Q: The target is the REDY-like protein HapK from Atribacterota: MKQMQVIINLFNLKPGADAEEFKKWSKKVDQRTAPSQKGVYSLKVVELKKNDKGVNYQFAEIIKVLSNEAWEEALKTDEMIEVVKQWGKWGDSSSLVSWYGDLF

The starting nanobody, numbered sequentially like the target, is: QVQLQESGGGLVQAGSSLRLACAATGSTSNIVIMGWYRQAPGKQRGMVAIIKSNDYTKYADSVKGRFTISRDNAKNTVYLQMNSLKPEDTATYYCHARQVLVDGTTAEEYDYWGQGTQVTVSS

Modelled complex:
């Protein structure tokens, strides 16, 4: 039994991006491709709702992994390189903030 | 536990086709990759084709355009359609599956192998 780590990404879409198209792509492509990689167990995306503190992101991405290192290796695969490229059709990479930590 | 049972091997002439099947039974949830590997005498076991849970496929260069991997999710079975067979394709073909089981905050990864099925291609 190995304790998992979690990657948390917050991001916005580009101005004018089609959020419904992004969500369909995310569910069919990103969320299916990431967990097919070694050491990546799930990727789920949350459409964030109201935040009373004025810090606003449209989406949170929650990725359960063996480790941050496994995630870094997964990102180097041809499949994930293509997925990240496709994500860039909608995602604003300059908005992306990322953490990782231990799941307890 | 996952058990893998291969079928469909045999002796054929060059240029012929064969279709291999690998049925997975037992506790088959969360199988993330299935595939075919082959080993000829004096050679190392090598990847032939894989199919992932997201339907991504990958092939060895030597079989691209001739072999096709597919999956029937209702039967937990993967197939390898082998067309235009060459004597160089002669080998024992093994089914492989990788399973990931998540329990609370932990995960384990398991690899399973079939017993192998012989494919012999005569000139």
């Amino acid at each position: 039994m190995k304790q998992m780590q979690v990657i948390i990404n917050l991001f916005n879409l580009k101005p004018g991006a089609d959020a419904e198209e992004f969500k369909k792509w995310s569910k069919k492509v990103d969320q299916r491709t990431a967990p097919s990689q070694k050491g990546v167990y799930s990727l789920k995306v949350v459409e964030l709702k109201k935040n009373d503190k004025g810090v606003n992101y449209q989406f949170a991405e929650i990725i359960k992994v063996l480790s941050n290192e496994a995630w870094e290796e997964a990102l180097k695969t041809d499949e994930m390189i293509e997925v990240v490229k496709q994500w860039g059709k909608w995602g604003d990479s300059s908005s992306l903030v990322s953490w990782y930590g231990d799941l307890f | 536990q996952v058990q893998l049972q291969e079928s469909g091997g045999g002796l054929v002439q060059a240029g012929s086709s064969l279709r291999l099947a690998c049925a997975a039974t037992g506790s088959t949830s969360n199988i993330v990759i299935m595939g075919w590997y082959r080993q000829a005498p004096g050679k190392q076991r090598g990847m032939v084709a894989i199919i992932k849970s997201n339907d991504y496929t990958k092939y060895a260069d030597s079989v691209k355009g001739r072999f096709t991997i597919s999956r029937d999710n209702a039967k937990n079975t993967v197939y390898l359609q082998m067309n235009s067979l060459k004597p160089e394709d002669t080998a024992t073909y093994y089914c492989h599956a990788r399973q990931v089981l998540v329990d609370g905050t932990t995960a384990e990864e398991y690899d399973y192998w079939g017993q192998g099925t012989q494919v012999t291609v005569s000139s």

A: All structures and binding effects here are computed predictions, not experimental measurements.

Q: The first candidate puts tyrosine in place of the binder's Lys52 and asparagine in place of Gly104. Lys52, in CDR2, rests on target Ser36 and forms a salt bridge with Glu79; Gly104, in CDR3, grazes target Met4. Would this hurt the binder's grip?

A: Yes, predicted binding weakens sharply, and no reliable complex emerges. Losing the salt bridge may matter, but the replacements cannot be judged separately.

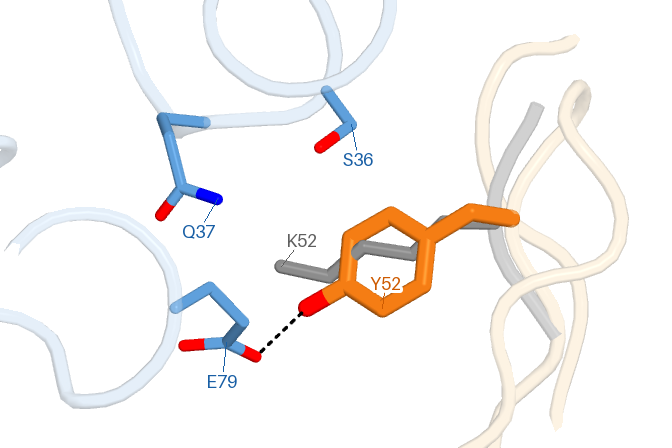
Tyrosine in place of Lys52 near target Ser36, Gln37 and Glu79, with the old side chain gray, the new orange and the target blue. Here and below, any dashes link polar atoms that lie close in one sampled model; the discussion ignores those that don't recur across predictions.

Q: What does tyrosine in place of Lys52 do to the strength of the complex alongside glutamate in place of Ser53, whose backbone hydrogen-bonds to target Arg32?

A: It greatly weakens the modelled complex, leaving its geometry uncertain. Both candidates remove the positive charge facing target Glu79, a plausible shared cause.

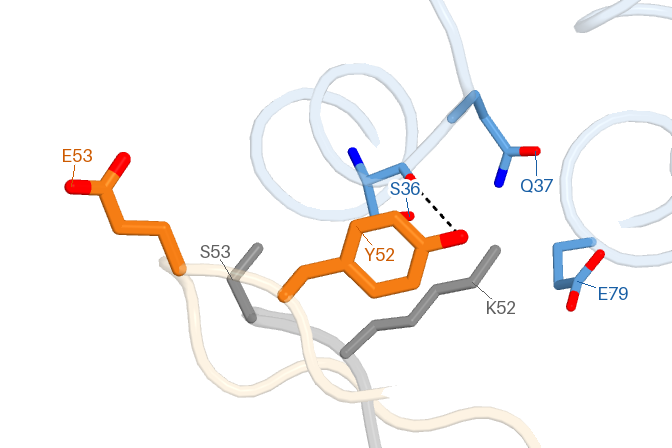
Tyrosine and glutamate in place of Lys52 and Ser53, near target Ser36 and Glu79.

Q: Binder Asn54 lies against target Arg32 and Thr33, hydrogen-bonding to Thr33 and Glu79. How would you describe the impact of aspartate in its place, with proline in place of Gly104?

A: Strongly negative, most likely, with no dependable pose predicted. Aspartate could repel Glu79, while proline could strain CDR3.

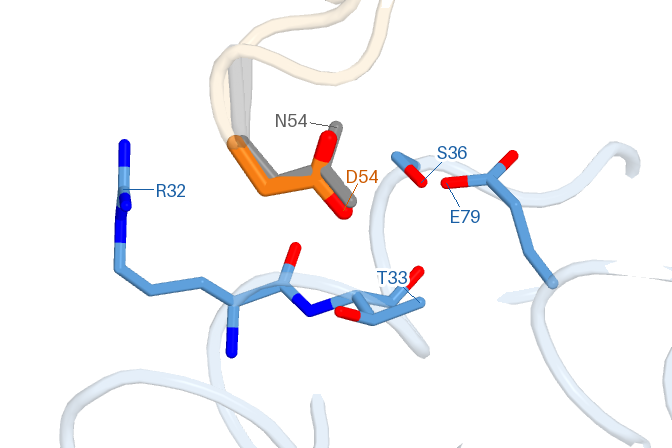
Aspartate in place of Asn54, overlaid on the baseline pose near target Arg32, Thr33 and Glu79.

Q: In CDR3, Thr105 hydrogen-bonds to target Gln3, pairs backbones with Met4 and touches Leu103 and Phe104. Binder Thr106 lies along target Met1, Lys2 and Gln3. Say what leucine in place of Thr105, tyrosine in place of Thr106 and proline in place of Asn54 do to the interaction.

A: They loosen it greatly in the prediction, leaving no trustworthy contacts. Proline cannot supply asparagine's hydrogen bonds, which may contribute.

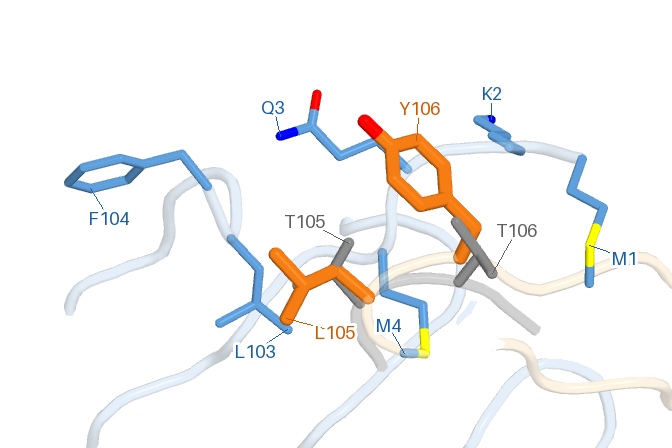
Leucine and tyrosine in place of Thr105 and Thr106, near target Met1 through Met4, Leu103 and Phe104.

Q: If the baseline acquires isoleucine in place of Lys52, tyrosine in place of Asn54 and leucine in place of Gly104, which way would binding move?

A: Far downward, by prediction, with no settled placement. Removing both polar partners of target Glu79 is a possible reason.

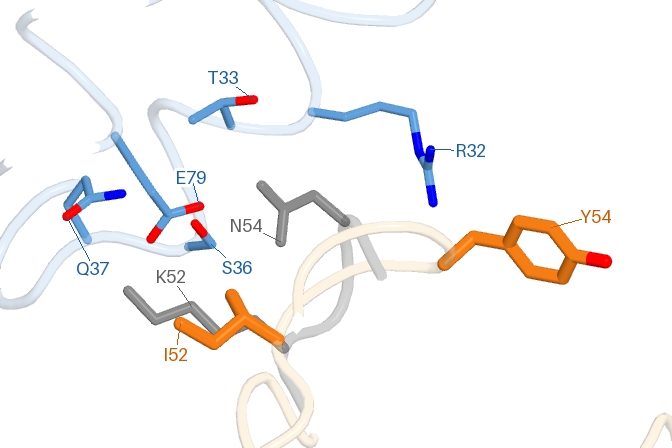
Isoleucine and tyrosine in place of Lys52 and Asn54, overlaid on the baseline pose near target Arg32, Ser36 and Glu79.

Q: In CDR1, Ser29 has no stable contact and Ile33 brushes target Ser36; CDR2's Tyr56 leans on target Glu79. Would isoleucine in place of Ser29, aspartate in place of Ile33 and arginine in place of Tyr56 hurt the grip?

A: Yes, expected binding falls steeply. The pose is too uncertain for contacts to explain why.

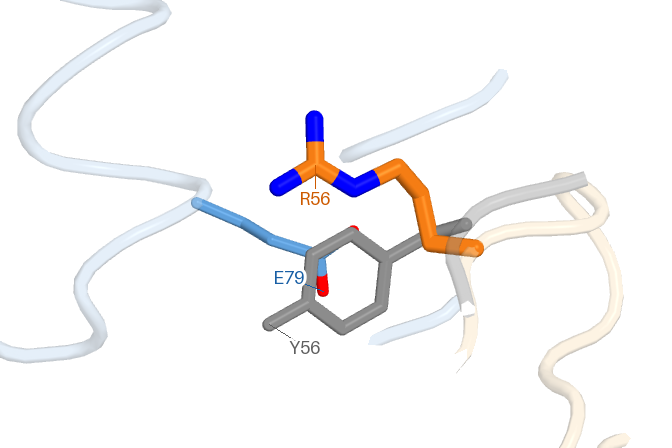
Arginine in place of Tyr56, near target Glu79.

Q: Binder Asp55 forms a salt bridge with target Arg32, and binder Glu108 touches target Met1 and hydrogen-bonds to its backbone. What do glutamate in place of Asp55, aspartate in place of Tyr56 and glycine in place of Glu108 do to the complex?

A: They are predicted to weaken it severely, without a clear pose. An acid at position 56 might repel target Glu79, and glycine gives up a hold on Met1.

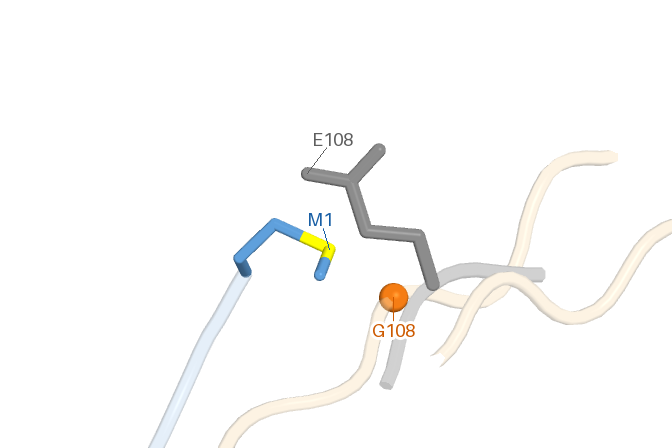
Glycine in place of Glu108, near target Met1.

Q: Binder Val102 sits against target Met4. How would you describe the impact of isoleucine in its place, with valine in place of Thr105 and tyrosine in place of Thr106?

A: Positive, the prediction says, and this becomes the baseline. Ile102 now meets target Tyr41. Val105 loses the hydrogen bond to target Gln3 but keeps the Met4 backbone pairing and the contacts with Leu103 and Phe104. Tyr106 covers target Met1 through Gln3. Valine resembles threonine with a methyl for the hydroxyl, which may suit its nonpolar neighbors, though no replacement earns sole credit.

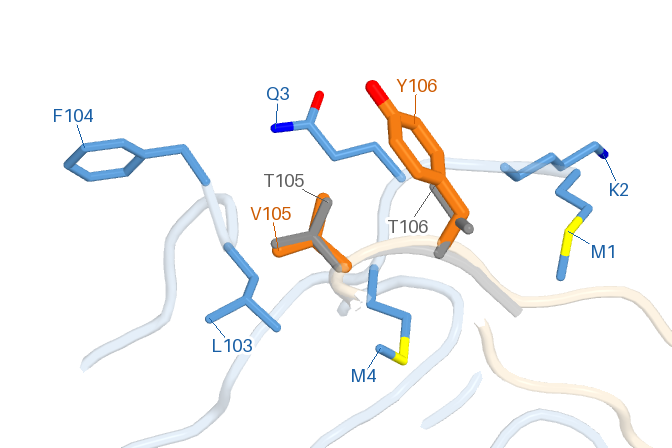
Valine and tyrosine in place of Thr105 and Thr106, near target Met1 through Met4, Leu103 and Phe104.

Q: Binder Asp103, like Glu108, touches target Met1. Say what isoleucine in place of Asp103, tryptophan in place of Glu108 and lysine in place of Tyr56 do to the interaction.

A: They loosen the computed interaction drastically, with no credible pose. The lost acids may complement the target's positive amino terminus.

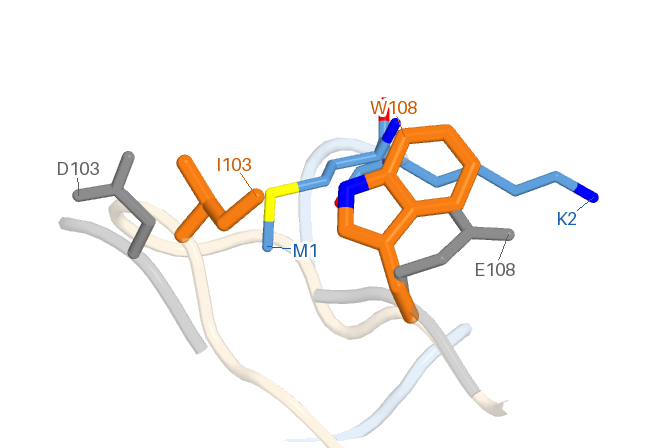
Tryptophan and isoleucine in place of Glu108 and Asp103, overlaid on the baseline pose near target Met1 and Lys2.

Q: Binder Ser53 now only skims target Arg32 and Ser36. If the baseline acquires tryptophan in its place, and leucine in place of both Tyr56 and Ile102, where would binding move?

A: Downward, according to the model. Trp53 touches target Pro35 and hydrogen-bonds to its backbone, and Leu102 stays on target Tyr41, but Leu56 leaves target Glu79 and merely grazes Ser36. Binder Lys52 and Asn54 gain bonds to the target backbone. Those gains are perhaps outweighed as binder Asn54, Asp55 and Glu108 lose their polar links to target Glu79, Arg32 and Met1, respectively.

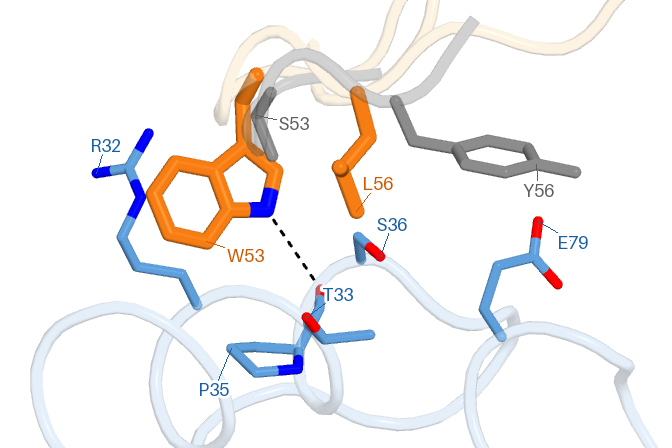
Tryptophan and leucine in place of Ser53 and Tyr56, near target Arg32, Pro35, Ser36 and Glu79.

Q: Binder Glu109 rests on target Tyr41, hydrogen-bonding to it and to the Gly39 backbone. Would tyrosine in place of Glu109 and phenylalanine in place of Tyr106 hurt the grip?

A: Yes, predicted binding is much weaker and the arrangement unresolved. Disrupting Glu109's bonds seems a likely cause, although the missing hydroxyl at position 106 could matter too.

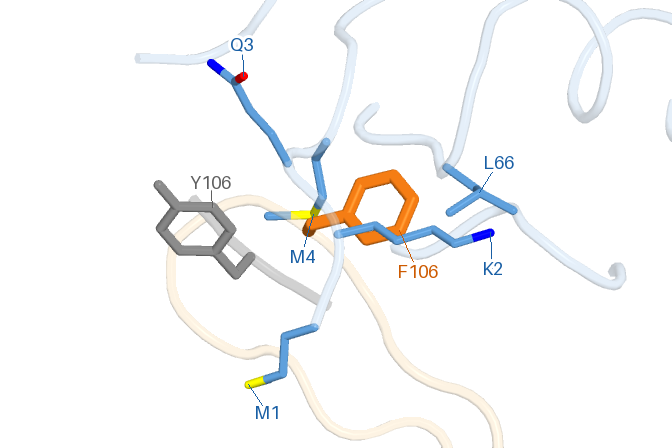
Phenylalanine in place of Tyr106, overlaid on the baseline pose near target Met1 through Met4 and Leu66.

Q: Binder Val100 and Ile102 both contact target Tyr41. What do methionine in place of Val100, tryptophan in place of Ile102 and lysine in place of Asp55 do to the complex?

A: They greatly weaken it in the model, which finds no convincing pose. Larger side chains may crowd Tyr41, and lysine may repel target Arg32.

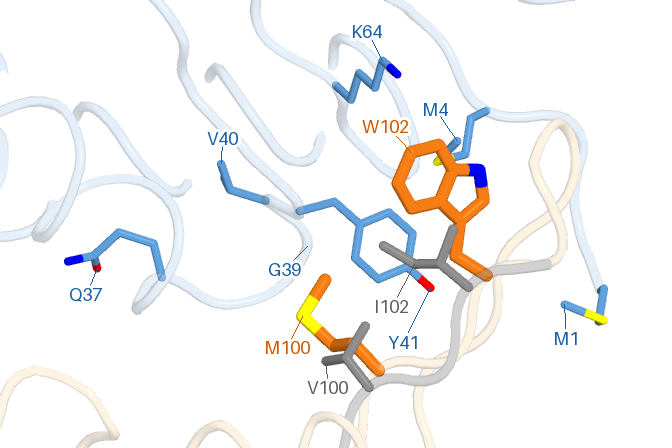
Tryptophan and methionine in place of Ile102 and Val100, near target Met4, Gly39 and Tyr41.

Q: Binder Ile33 and Asp111 currently have no lasting target contact. What is the impact of valine in place of Ile33, alanine in place of Val100 and glutamate in place of Asp111?

A: Positive for expected binding, and all three enter the baseline. Ala100 still reaches target Tyr41, suggesting a small side chain suffices. Val33 only brushes target Ser36 and Glu111 has no steady partner, so the contacts leave the gain unexplained.

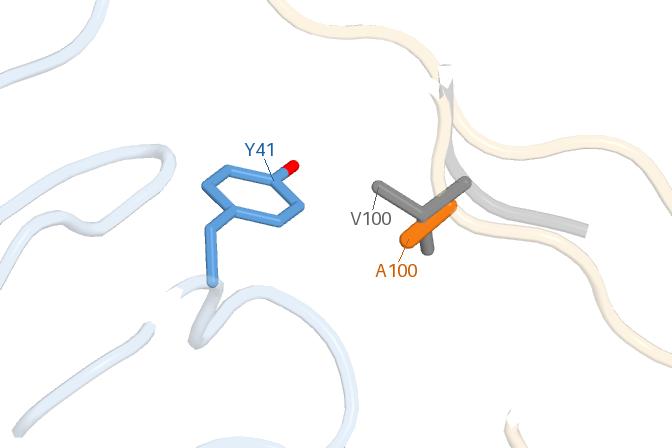
Alanine in place of Val100, near target Tyr41.

Q: Say what happens with glycine in place of Asp55, the partner of target Arg32, and leucine in place of Tyr110, which has no regular target contact.

A: The predicted interaction tightens, and both replacements carry forward. Neither new residue holds the target, and the salt bridge disappears. However, binder Lys52 gains a hydrogen bond to target Ser36, and binder Asn54 trades packing for backbone-mediated hydrogen bonds with Arg32. Glycine's flexibility may let CDR2 resettle, though Leu110 could also contribute.

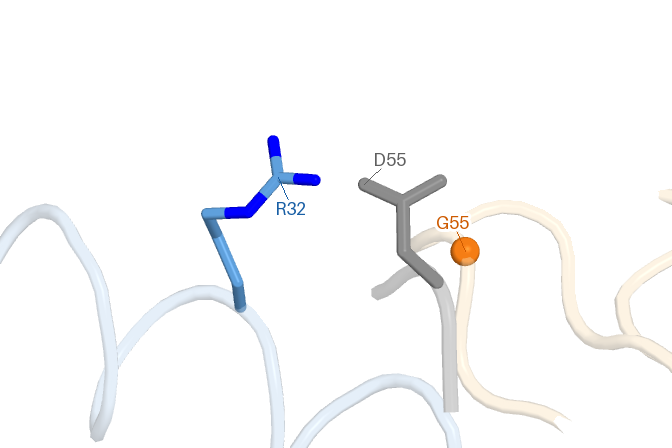
Glycine in place of Asp55, near target Arg32.

Q: Suppose this baseline acquires tryptophan in place of Ile102, on target Tyr41, and valine in place of Tyr106, along target Met1 through Gln3. Which way would binding move?

A: Far downward in the prediction. Trp102 touches target Met4 and Tyr41, but Val106 reaches only target Met1 and Lys2. Binder Asp103 loses Met1 and the Asn54 backbone loses its bond to target Arg32, although binder Lys52 gains packing against target Glu79. Valine may be too short, or tryptophan may displace the loop.

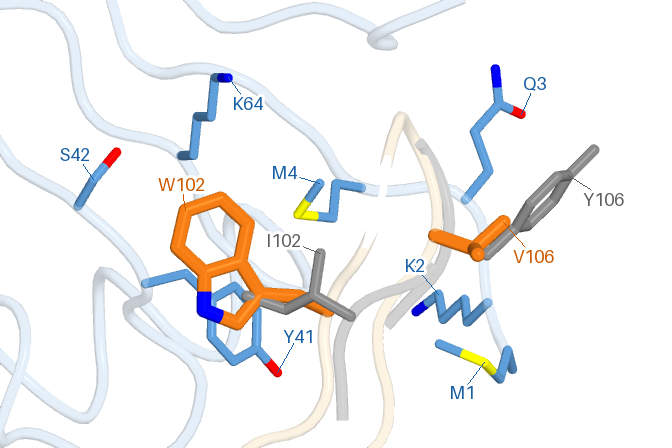
Valine and tryptophan in place of Tyr106 and Ile102, near target Met1 through Met4 and Tyr41.

Q: Would leucine in place of Tyr56, on target Glu79, and threonine back in place of Tyr106 hurt the grip?

A: Yes, modelled binding drops sharply. Leu56 retains Glu79, but Thr106 misses target Gln3. Binder Lys52 and Asn54 lose bonds to the target backbone, and Asp103 again leaves target Met1. This hints that a large residue helps at position 106, though threonine does reach Gln3 in the starting design.

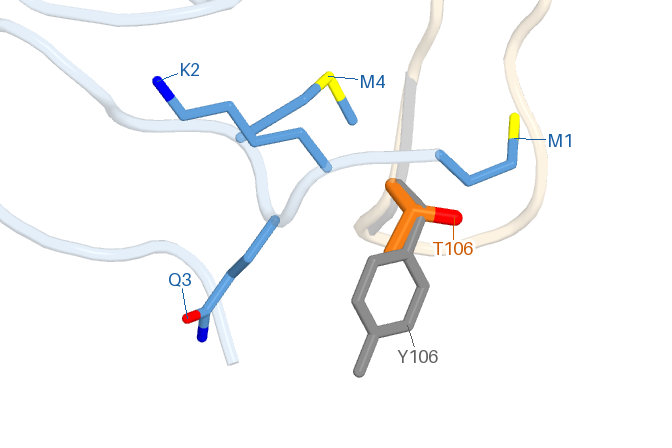
Threonine in place of Tyr106, near target Met1 through Met4.

Q: Binder Lys52 bonds to target Ser36 and Glu79, and binder Leu101 grazes target Met1. Binder Ala107 pairs backbones with target Lys2 and nestles against Met4 and Tyr41. What do glutamate in place of Lys52, serine in place of Leu101 and glycine in place of Ala107 do to the complex?

A: They are expected to weaken it greatly, with no well-defined pose. Glutamate probably repels Glu79, and glycine removes alanine's packing methyl.

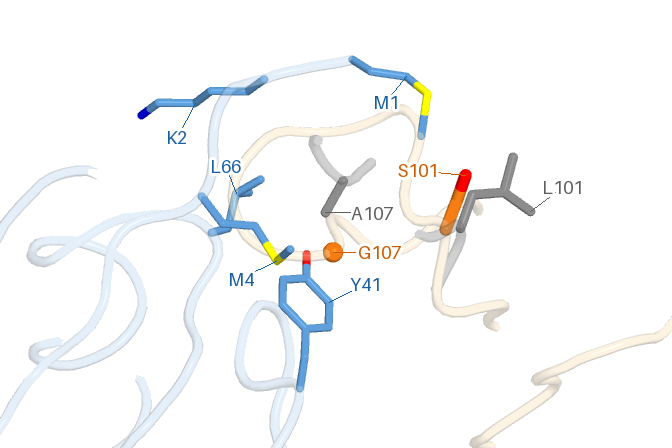
Glycine and serine in place of Ala107 and Leu101, overlaid on the baseline pose near target Met1, Lys2, Met4 and Tyr41.

Q: Which design comes out best?

A: The one carrying Val33, Gly55, Ala100, Ile102, Val105, Tyr106, Leu110 and Glu111. It is predicted to bind far better than the start, with a well-defined interface: QVQLQESGGGLVQAGSSLRLACAATGSTSNIVVMGWYRQAPGKQRGMVAIIKSNGYTKYADSVKGRFTISRDNAKNTVYLQMNSLKPEDTATYYCHARQALIDGVYAEELEYWGQGTQVTVSS

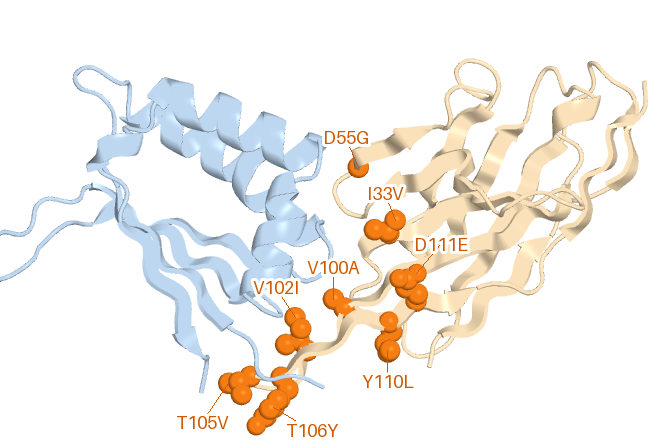
The final complex, with the target pale blue, the binder pale orange and side chains that differ from the start as orange spheres.

Q: What does this target want from a binder?

A: The predictions favor a CDR3 whose positions 105 and 107 pair with the backbone of target Met4 and Lys2. Nonpolar Val105 suits target Leu103 and Phe104, while aromatic Tyr106 and acidic Asp103 and Glu108 cover the target's amino terminus. Small to medium nonpolar side chains at binder positions 100, 102 and 107 surround target Tyr41, with binder Glu109 supplying hydrogen bonds. In the final model, binder Arg98 touches target Lys38, and binder Glu111 forms a salt bridge with that lysine.

In CDR2, they favor positive Lys52 against target Ser36 and Glu79, neutral, polar Asn54 beside target Arg32, and aromatic Tyr56 on Glu79; a salt bridge from position 55 appears dispensable. They disfavor replacing binder Lys52, Asn54, Tyr56 or Glu109, shrinking Tyr106, or putting tryptophan at 102. Every candidate combines replacements, so each of these preferences remains an inference.